Mutating a minibinder against a Pseudomonas protein

The starting design is a 75-residue minibinder with four helices. Its first and fourth helices and its C-terminal tail do most of the work of seating it on the target, a phage tail assembly chaperone-like domain-containing protein from Pseudomonas. All structures and binding effects here are computed estimates, presumably reasonable but not measured.

Target sequence: MNELTLLFSPSTCGAYVPSINHSDIPGDVIEIPKAYWLSLLQQLAVSPKRVAANPDNGYPILVDPPALTQAHASENEYAWRNAQLTATDRLIARDRDEMDDGGGTTLDQTQYTQLQAYRRALRDWPQDEHFPTIEYRPVTPPWLVGQL

Starting binder: SISKKEVLLMVLKALGKAKSVEEFLKMIKRIYEELKDRMSKEFREMYEKDLKKSEEYLEKGGDDEDEVLIVFFQP

Co-folded model of the target and the binder:
């Protein structure tokens, strides 16, 4: 083994040096620079992250812990839902202004009904059993996508 | 209580100051003696095992402080 390198195991996320670790080195180890690992440890020491194996090349990387990843997903879905409600508030306000002006409205009755149903689904999204899984978001009416 | 990451930070700082394996090992032993009552039983046992490995490395003529650190913080 090169004096400037160590062995890293993607399966254990541990680092090994054969001159010390005689009998407990996993079979899946790859050679990485010692400087890389030491820099990673310095970052790890001041971070809430944990060591994981890069799925593409097996190198150690720092990732959010599973609980933090779930919190970020929920936070992102609250933010998305709130932004959708805010953006569609503009459409509701415009429709009311247009009605007050006595002219025709930009949204027809079907679109208005669909918009209100969408907003109800958005309000209920955090209580959905699938929250915060993006694939299960309330479905945006196709005509609305271009107006957000 | 004290976390493994808080101790890792202290050990990394000691590594930056140490001029030999022997000096580094004295520093990490001192860290243990000062903090062991704040460590969990499992963390104390791991620390003591790693100290023993590091002492054996030194006895066999080990001269690389970075290798002590690498072995010391196995998952």

Binder helix 1 lies against a target helix around Ala45, while helix 4 sets Ile70 in a largely hydrophobic patch beside target Lys34. Each candidate carries mutations in the binder and is compared with the baseline, the best design so far. Mutations carry forward only when the baseline changes.

What does Val71Leu/Gln74Val/Pro75Ser do? Binder Val71 touches target Ile20, Gln74 hydrogen-bonds to the backbone of target Ala15, and Pro75 rests on target Cys13 and Gly14.

Prediction: A large loss. Leu71 keeps its contact and Val74 meets target Ala15 and Tyr16, but Ser75 finds no steady partner. Valine's side chain cannot hydrogen-bond and serine lacks proline's rigid ring, so the tail may loosen.

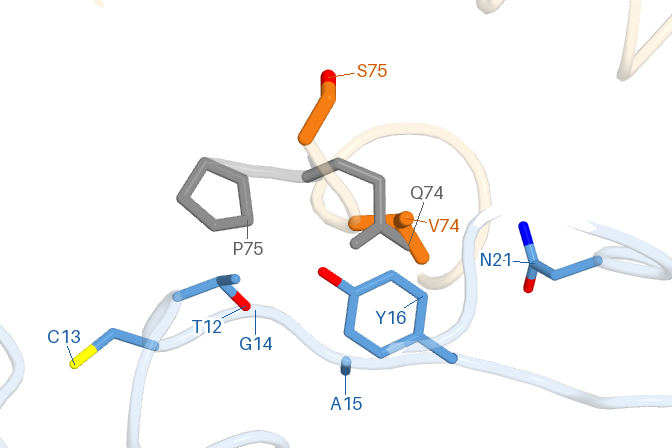
Gln74Val/Pro75Ser near target Cys13, Gly14, Ala15 and Tyr16, with old side chains gray, new ones orange and target residues blue. The close-ups each come from a single predicted structure, whose polar contacts are dashed; a bond that most other predictions lack is treated as absent in the text.

How does Lys5Tyr/Pro75Leu fare? Binder Lys5 leans on target Leu44 and hydrogen-bonds to the backbone of target Ser47 and Lys49. Pro75 covers target Cys13 and Gly14.

Prediction: The calculation strongly disfavors it. Tyr5 still touches target Leu44 but makes neither hydrogen bond, and Leu75 only grazes the surface. Lysine's amino group suits backbone carbonyls exposed at the end of a helix, so its removal plausibly contributes.

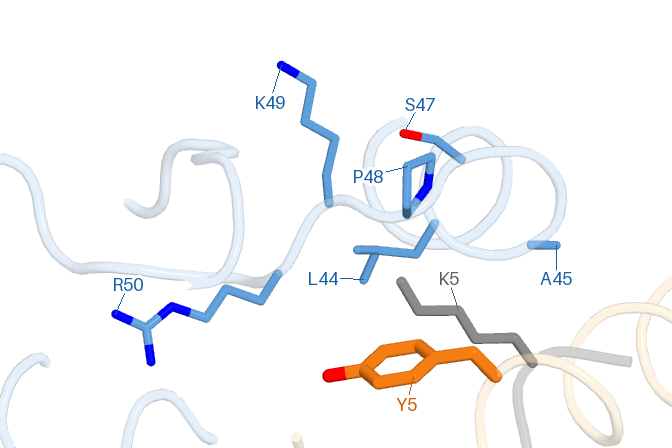
Lys5Tyr beside target Leu44, Ser47 and Lys49.

What follows from Leu12Asp/Leu69Asn? Binder Leu12 contacts target Gln42, and Leu69 lies against target Leu38 and Leu41.

Prediction: Affinity is expected to fall sharply. The binder cannot be placed reliably, so its new contacts are unknown. Short polar side chains are costly to strip of water and probably cover this leucine-rich target helix poorly.

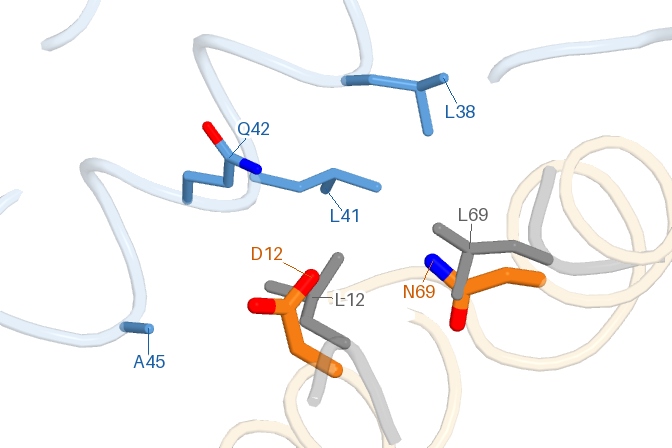
Leu12Asp/Leu69Asn with target Leu38, Leu41 and Gln42.

What about Asp66Glu/Glu67Asp? Binder Asp66 touches target Leu38. Glu67 contacts target Val17, hydrogen-bonds to target Ser19, and lies along target Lys34, forming a salt bridge with it.

Prediction: A gain, and this candidate becomes the baseline. Glu66 stays on target Leu38, while Asp67 keeps target Val17 and the salt bridge but gives up the hydrogen bond. The acids may fit better at these lengths, though the contacts do not explain the gain or single out either mutation.

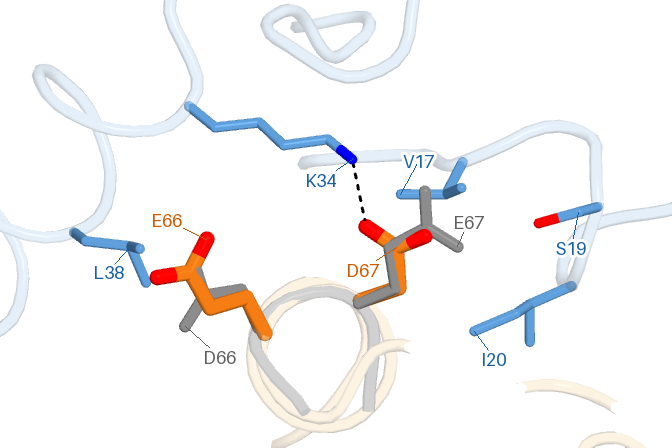
Asp66Glu/Glu67Asp near target Val17, Ser19, Lys34 and Leu38.

How does Leu9Tyr/Leu12Gln/Gln74His compare? Binder Leu9 sits on target Ala45 and Val46, Leu12 on target Gln42, and Gln74 on target Ala15, where it bonds to the backbone.

Prediction: It is far inferior by the score. The binder adopts another pose, with Tyr9 and Gln12 hydrogen-bonding to the backbone of target Pro48 and Val51, respectively, and His74 touching target Tyr16. A more polar helix 1 may no longer suit its original seat, and new hydrogen bonds need not compensate.

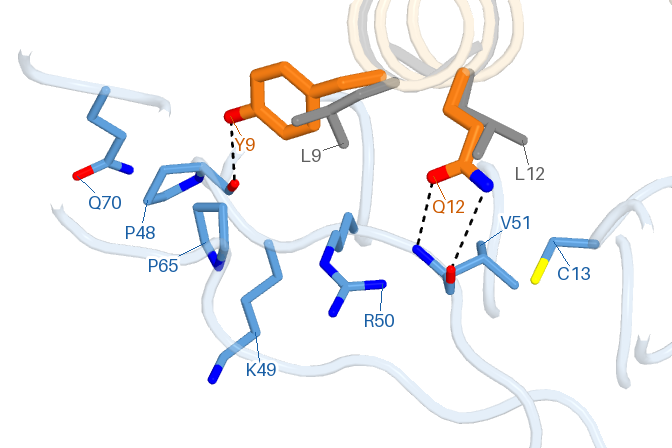
Leu9Tyr/Leu12Gln near target Pro48, Arg50, Val51 and Pro65, with the old binder overlaid on the new pose.

What happens with Lys5Leu/Leu8Tyr/Tyr57His? Binder Lys5 makes its backbone hydrogen bonds and touches target Leu44 and Ala45. Leu8 also meets target Ala45, and Tyr57 meets target Ile20.

Prediction: The set is predicted to be very damaging, and no dependable pose emerges. Leucine cannot replace lysine's hydrogen bonds, which is one possible cause, but the other mutations may share responsibility.

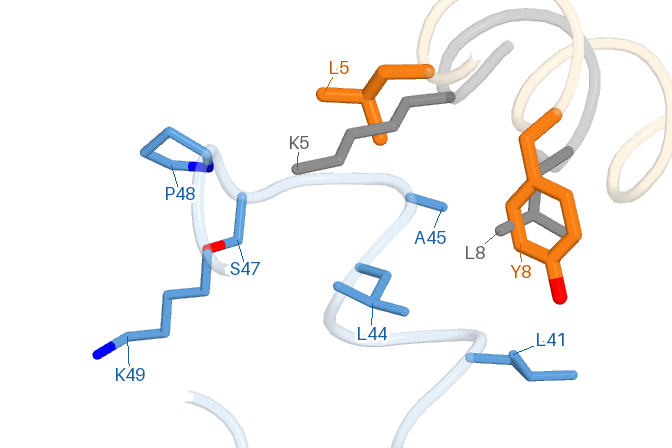
Lys5Leu/Leu8Tyr with target Leu44, Ala45, Ser47 and Lys49.

What is the effect of Asp67Leu/Phe73Tyr? Binder Asp67 touches target Val17 and pairs with target Lys34, while Phe73 has no consistent contact.

Prediction: It is expected to reduce affinity. Leu67 retains target Val17 but cannot form a salt bridge. Tyr73 reaches target Leu41 and Leu44, and binder Glu66 now pairs with target Lys34, yet these additions apparently do not make up for the acid at position 67.

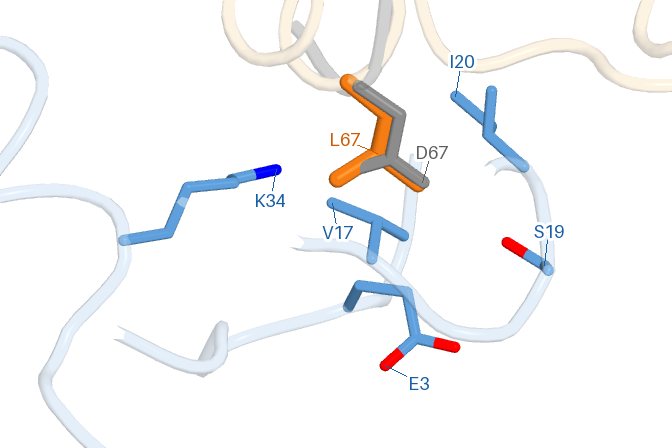
Asp67Leu beside target Val17 and Lys34.

Where does Leu12Ala/Pro75Phe lead? Binder Leu12 rests on target Gln42, and Pro75 on target Cys13 and Gly14.

Prediction: To a large predicted loss. Ala12 falls out of steady contact, and Phe75 lies on target Leu41 and Leu44 instead. Binder Leu9, Leu69 and Ile70 also lose contacts, suggesting that the size changes disturb the wider fit.

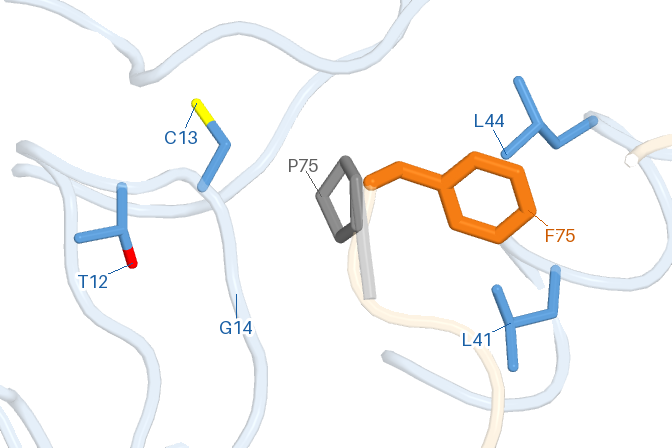
Pro75Phe with target Cys13, Gly14, Leu41 and Leu44.

What does Val11Met/Glu22Lys/Asp50Asn do? These binder residues lie in helices 1, 2 and 3, respectively, and none steadily touches the target.

Prediction: The calculation favors this candidate, which becomes the baseline. The new residues also stay out of contact, but binder Leu8 gains target Leu41 and Leu44, and Phe73 gains target Leu41. The benefit may be indirect, through helix packing or a more positive net charge, and cannot be assigned to one mutation.

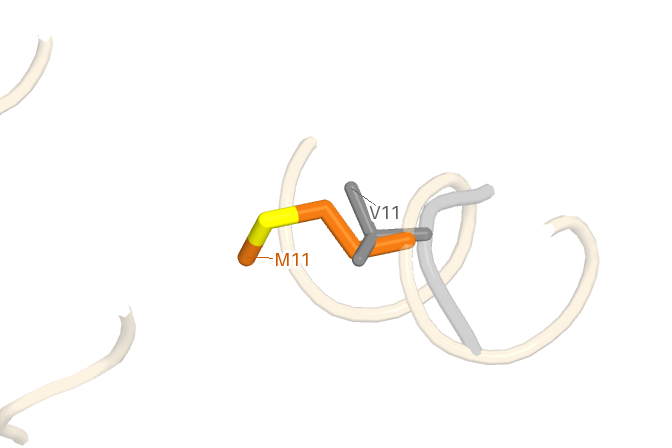
Val11Met, with no target residue near enough to draw.

How does Leu8Ile/Tyr57Leu/Ile70Leu fare? Binder Leu8 now spans target Leu41, Leu44 and Ala45, and Tyr57 touches target Ile20. Ile70 nestles among target Leu6, Ala15, Val17, Lys34 and Trp37.

Prediction: It is strongly disfavored, and its placement is too uncertain to read contacts from. Leucine and isoleucine branch at different carbons, which could matter in the close surroundings of position 70, although that mutation is not tested alone.

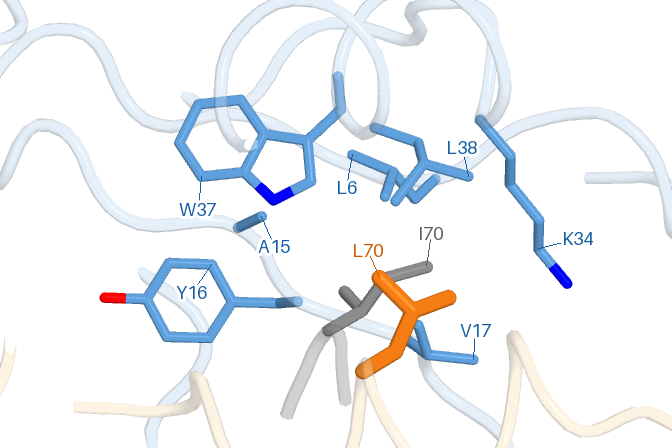
Ile70Leu with target Leu6, Ala15, Val17, Lys34 and Trp37.

What about Lys17Glu/Lys53Arg/Glu65Leu? Binder Lys53, in helix 3, contacts target Ile20, while the other two have no regular target partner.

Prediction: The mutations are tolerated, with about the same score, and the baseline stays. Arg53 keeps target Ile20, probably because arginine also has a long hydrocarbon stem. Binder Glu17 and Leu65 remain outside the interface.

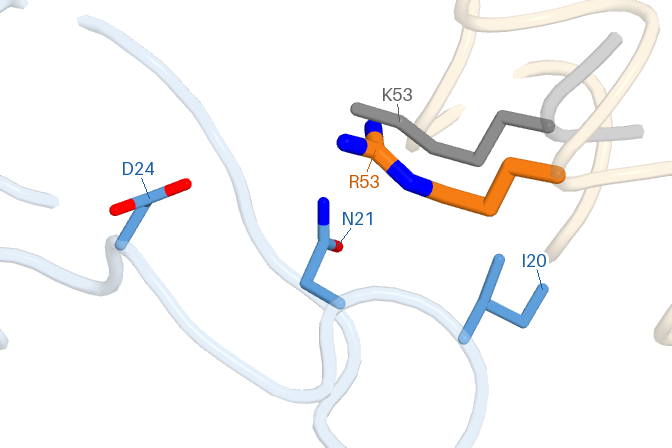
Lys53Arg near target Ile20, Asn21 and Asp24.

What follows from Lys5Gln/Asp64Glu/Leu69Trp? Binder Lys5 bonds to the backbone of target Ser47 and Lys49, Asp64 reaches from a loop to pair with target Lys34, and Leu69 now only brushes target Leu38 and Leu41.

Prediction: Expected affinity drops greatly. Gln5 bonds to the backbone of target Leu44 and Ser47, Glu64 loses the salt bridge, and Trp69 settles on target Leu38 and Leu41. Binder Leu8, Leu9 and Leu12 each lose contacts, so the altered bonding or the bulky tryptophan may displace helix 1.

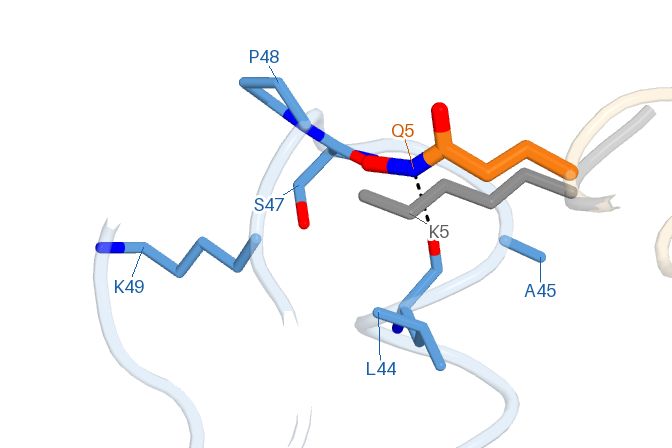
Lys5Gln beside target Leu44, Ser47 and Lys49.

How does Lys5Gln/Tyr57Val/Val71Phe compare? Binder Lys5 engages target Leu44, Ser47 and Lys49, Tyr57 meets target Ile20, and Val71 touches target Val17, Ile20 and Asn21.

Prediction: It is much inferior by the score. Neither Gln5 nor Val57 holds a steady contact, and Phe71 keeps only target Ile20. The fit seems to suffer both at the end of the target helix and along the target's Ile20 loop.

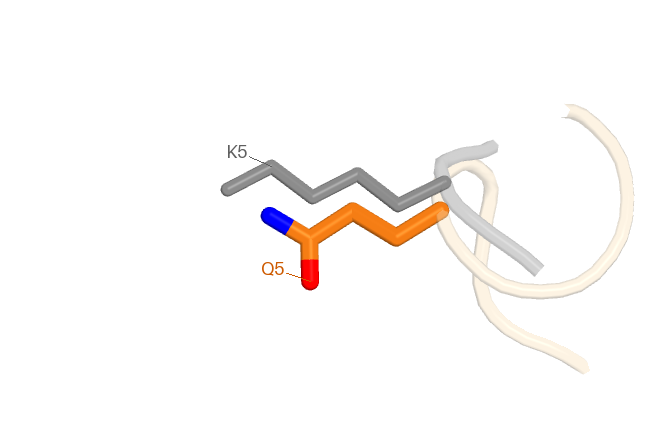
Lys5Gln, with the old binder overlaid on the new pose and no target residue near enough to draw.

What happens with Leu12Met/Asp67Met/Gln74Val? Binder Leu12 touches target Gln42, Asp67 engages target Val17 and Lys34, and Gln74 bonds to the backbone of target Ala15.

Prediction: A large loss. Met12 adds target Leu41, Met67 lies against target Glu3, Val17 and Lys34, and Val74 makes only glancing contact. The added nonpolar contact probably cannot repay the missing salt bridge and hydrogen bond.

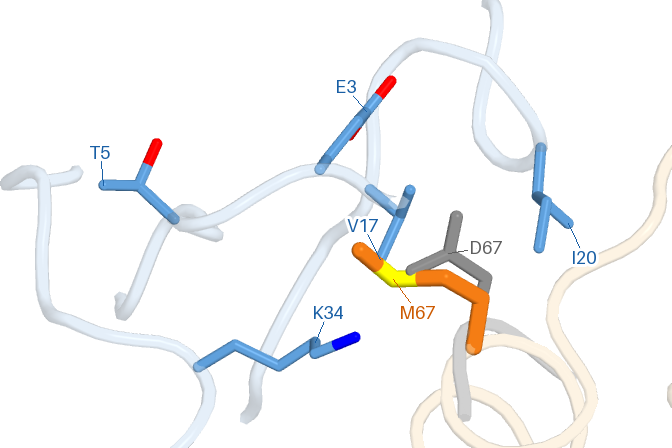
Asp67Met near target Glu3, Val17 and Lys34.

What is the effect of Leu8Gly/Glu66Gln? Binder Leu8 covers target Leu41, Leu44 and Ala45, and Glu66 touches target Leu38.

Prediction: Expected affinity is essentially unchanged, and the baseline is kept. Gly8 loses the leucine's contacts, while Gln66 stays on target Leu38. New interactions elsewhere, including a salt bridge from binder Lys49 to target Asp24, may compensate.

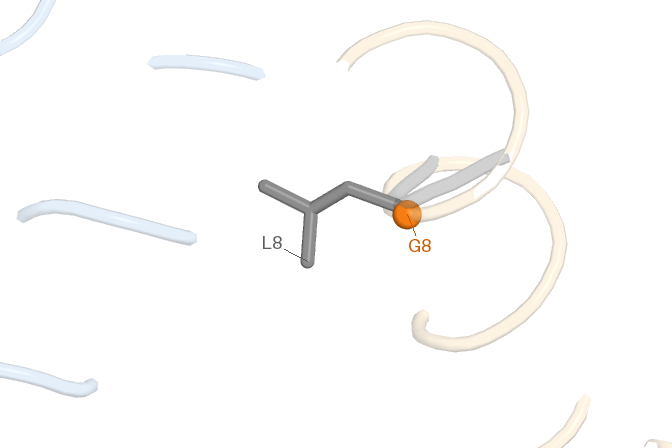
Leu8Gly, with the old binder superimposed on the new pose and no target residue within drawing range.

What does Leu35Asn/Asp67Leu do? Binder Leu35, in helix 2, has no steady target contact, while Asp67 meets target Val17 and Lys34.

Prediction: The calculation disfavors it. Leu67 touches only target Val17, binder Glu66 again pairs with target Lys34, and Ile70 slips off target Ala15 and Val17. A second loss with Asp67Leu, alongside a different mutation, suggests that the acid matters here.

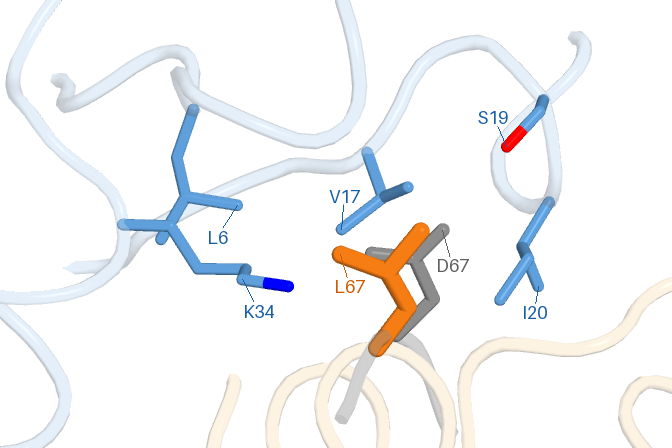
Asp67Leu with target Leu6, Val17 and Lys34.

The best design overall carries Val11Met/Glu22Lys/Asp50Asn/Asp66Glu/Glu67Asp. It is superior to the start by the score, and its interface is predicted with confidence.

Final binder: SISKKEVLLMMLKALGKAKSVKEFLKMIKRIYEELKDRMSKEFREMYEKNLKKSEEYLEKGGDDEEDVLIVFFQP

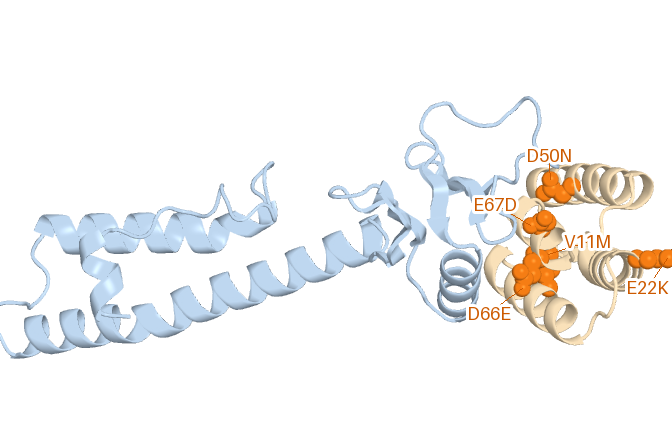
The final complex, with the target pale blue, the binder pale orange and side chains that differ from the start as orange spheres.

The predictions favor a binder that combines closely fitted hydrophobic side chains with well-placed polar ones, though each position's role is inferred from grouped mutations. Binder Ile70 fills the patch around target Trp37, and Leu9 and Leu12 lie along the target helix, joined by Phe73. Binder Val71, Tyr57 and a long side chain at position 53, lysine or arginine, gather around target Ile20. The favored polar features of the binder are Lys5 and Gln74 for bonding to the target backbone, and aspartates at 64 and especially 67 facing target Lys34. Keeping binder Leu69 and Pro75 is also favored, while positions 8 and 66 allow some latitude.

The predictions argue against making binder Leu9, Leu12 or Leu69 polar, replacing Lys5, or trading Asp67 or Gln74 for nonpolar contact. Even modest changes of shape at positions 70 and 71 call for caution, whereas positions outside the interface can offer a predicted gain.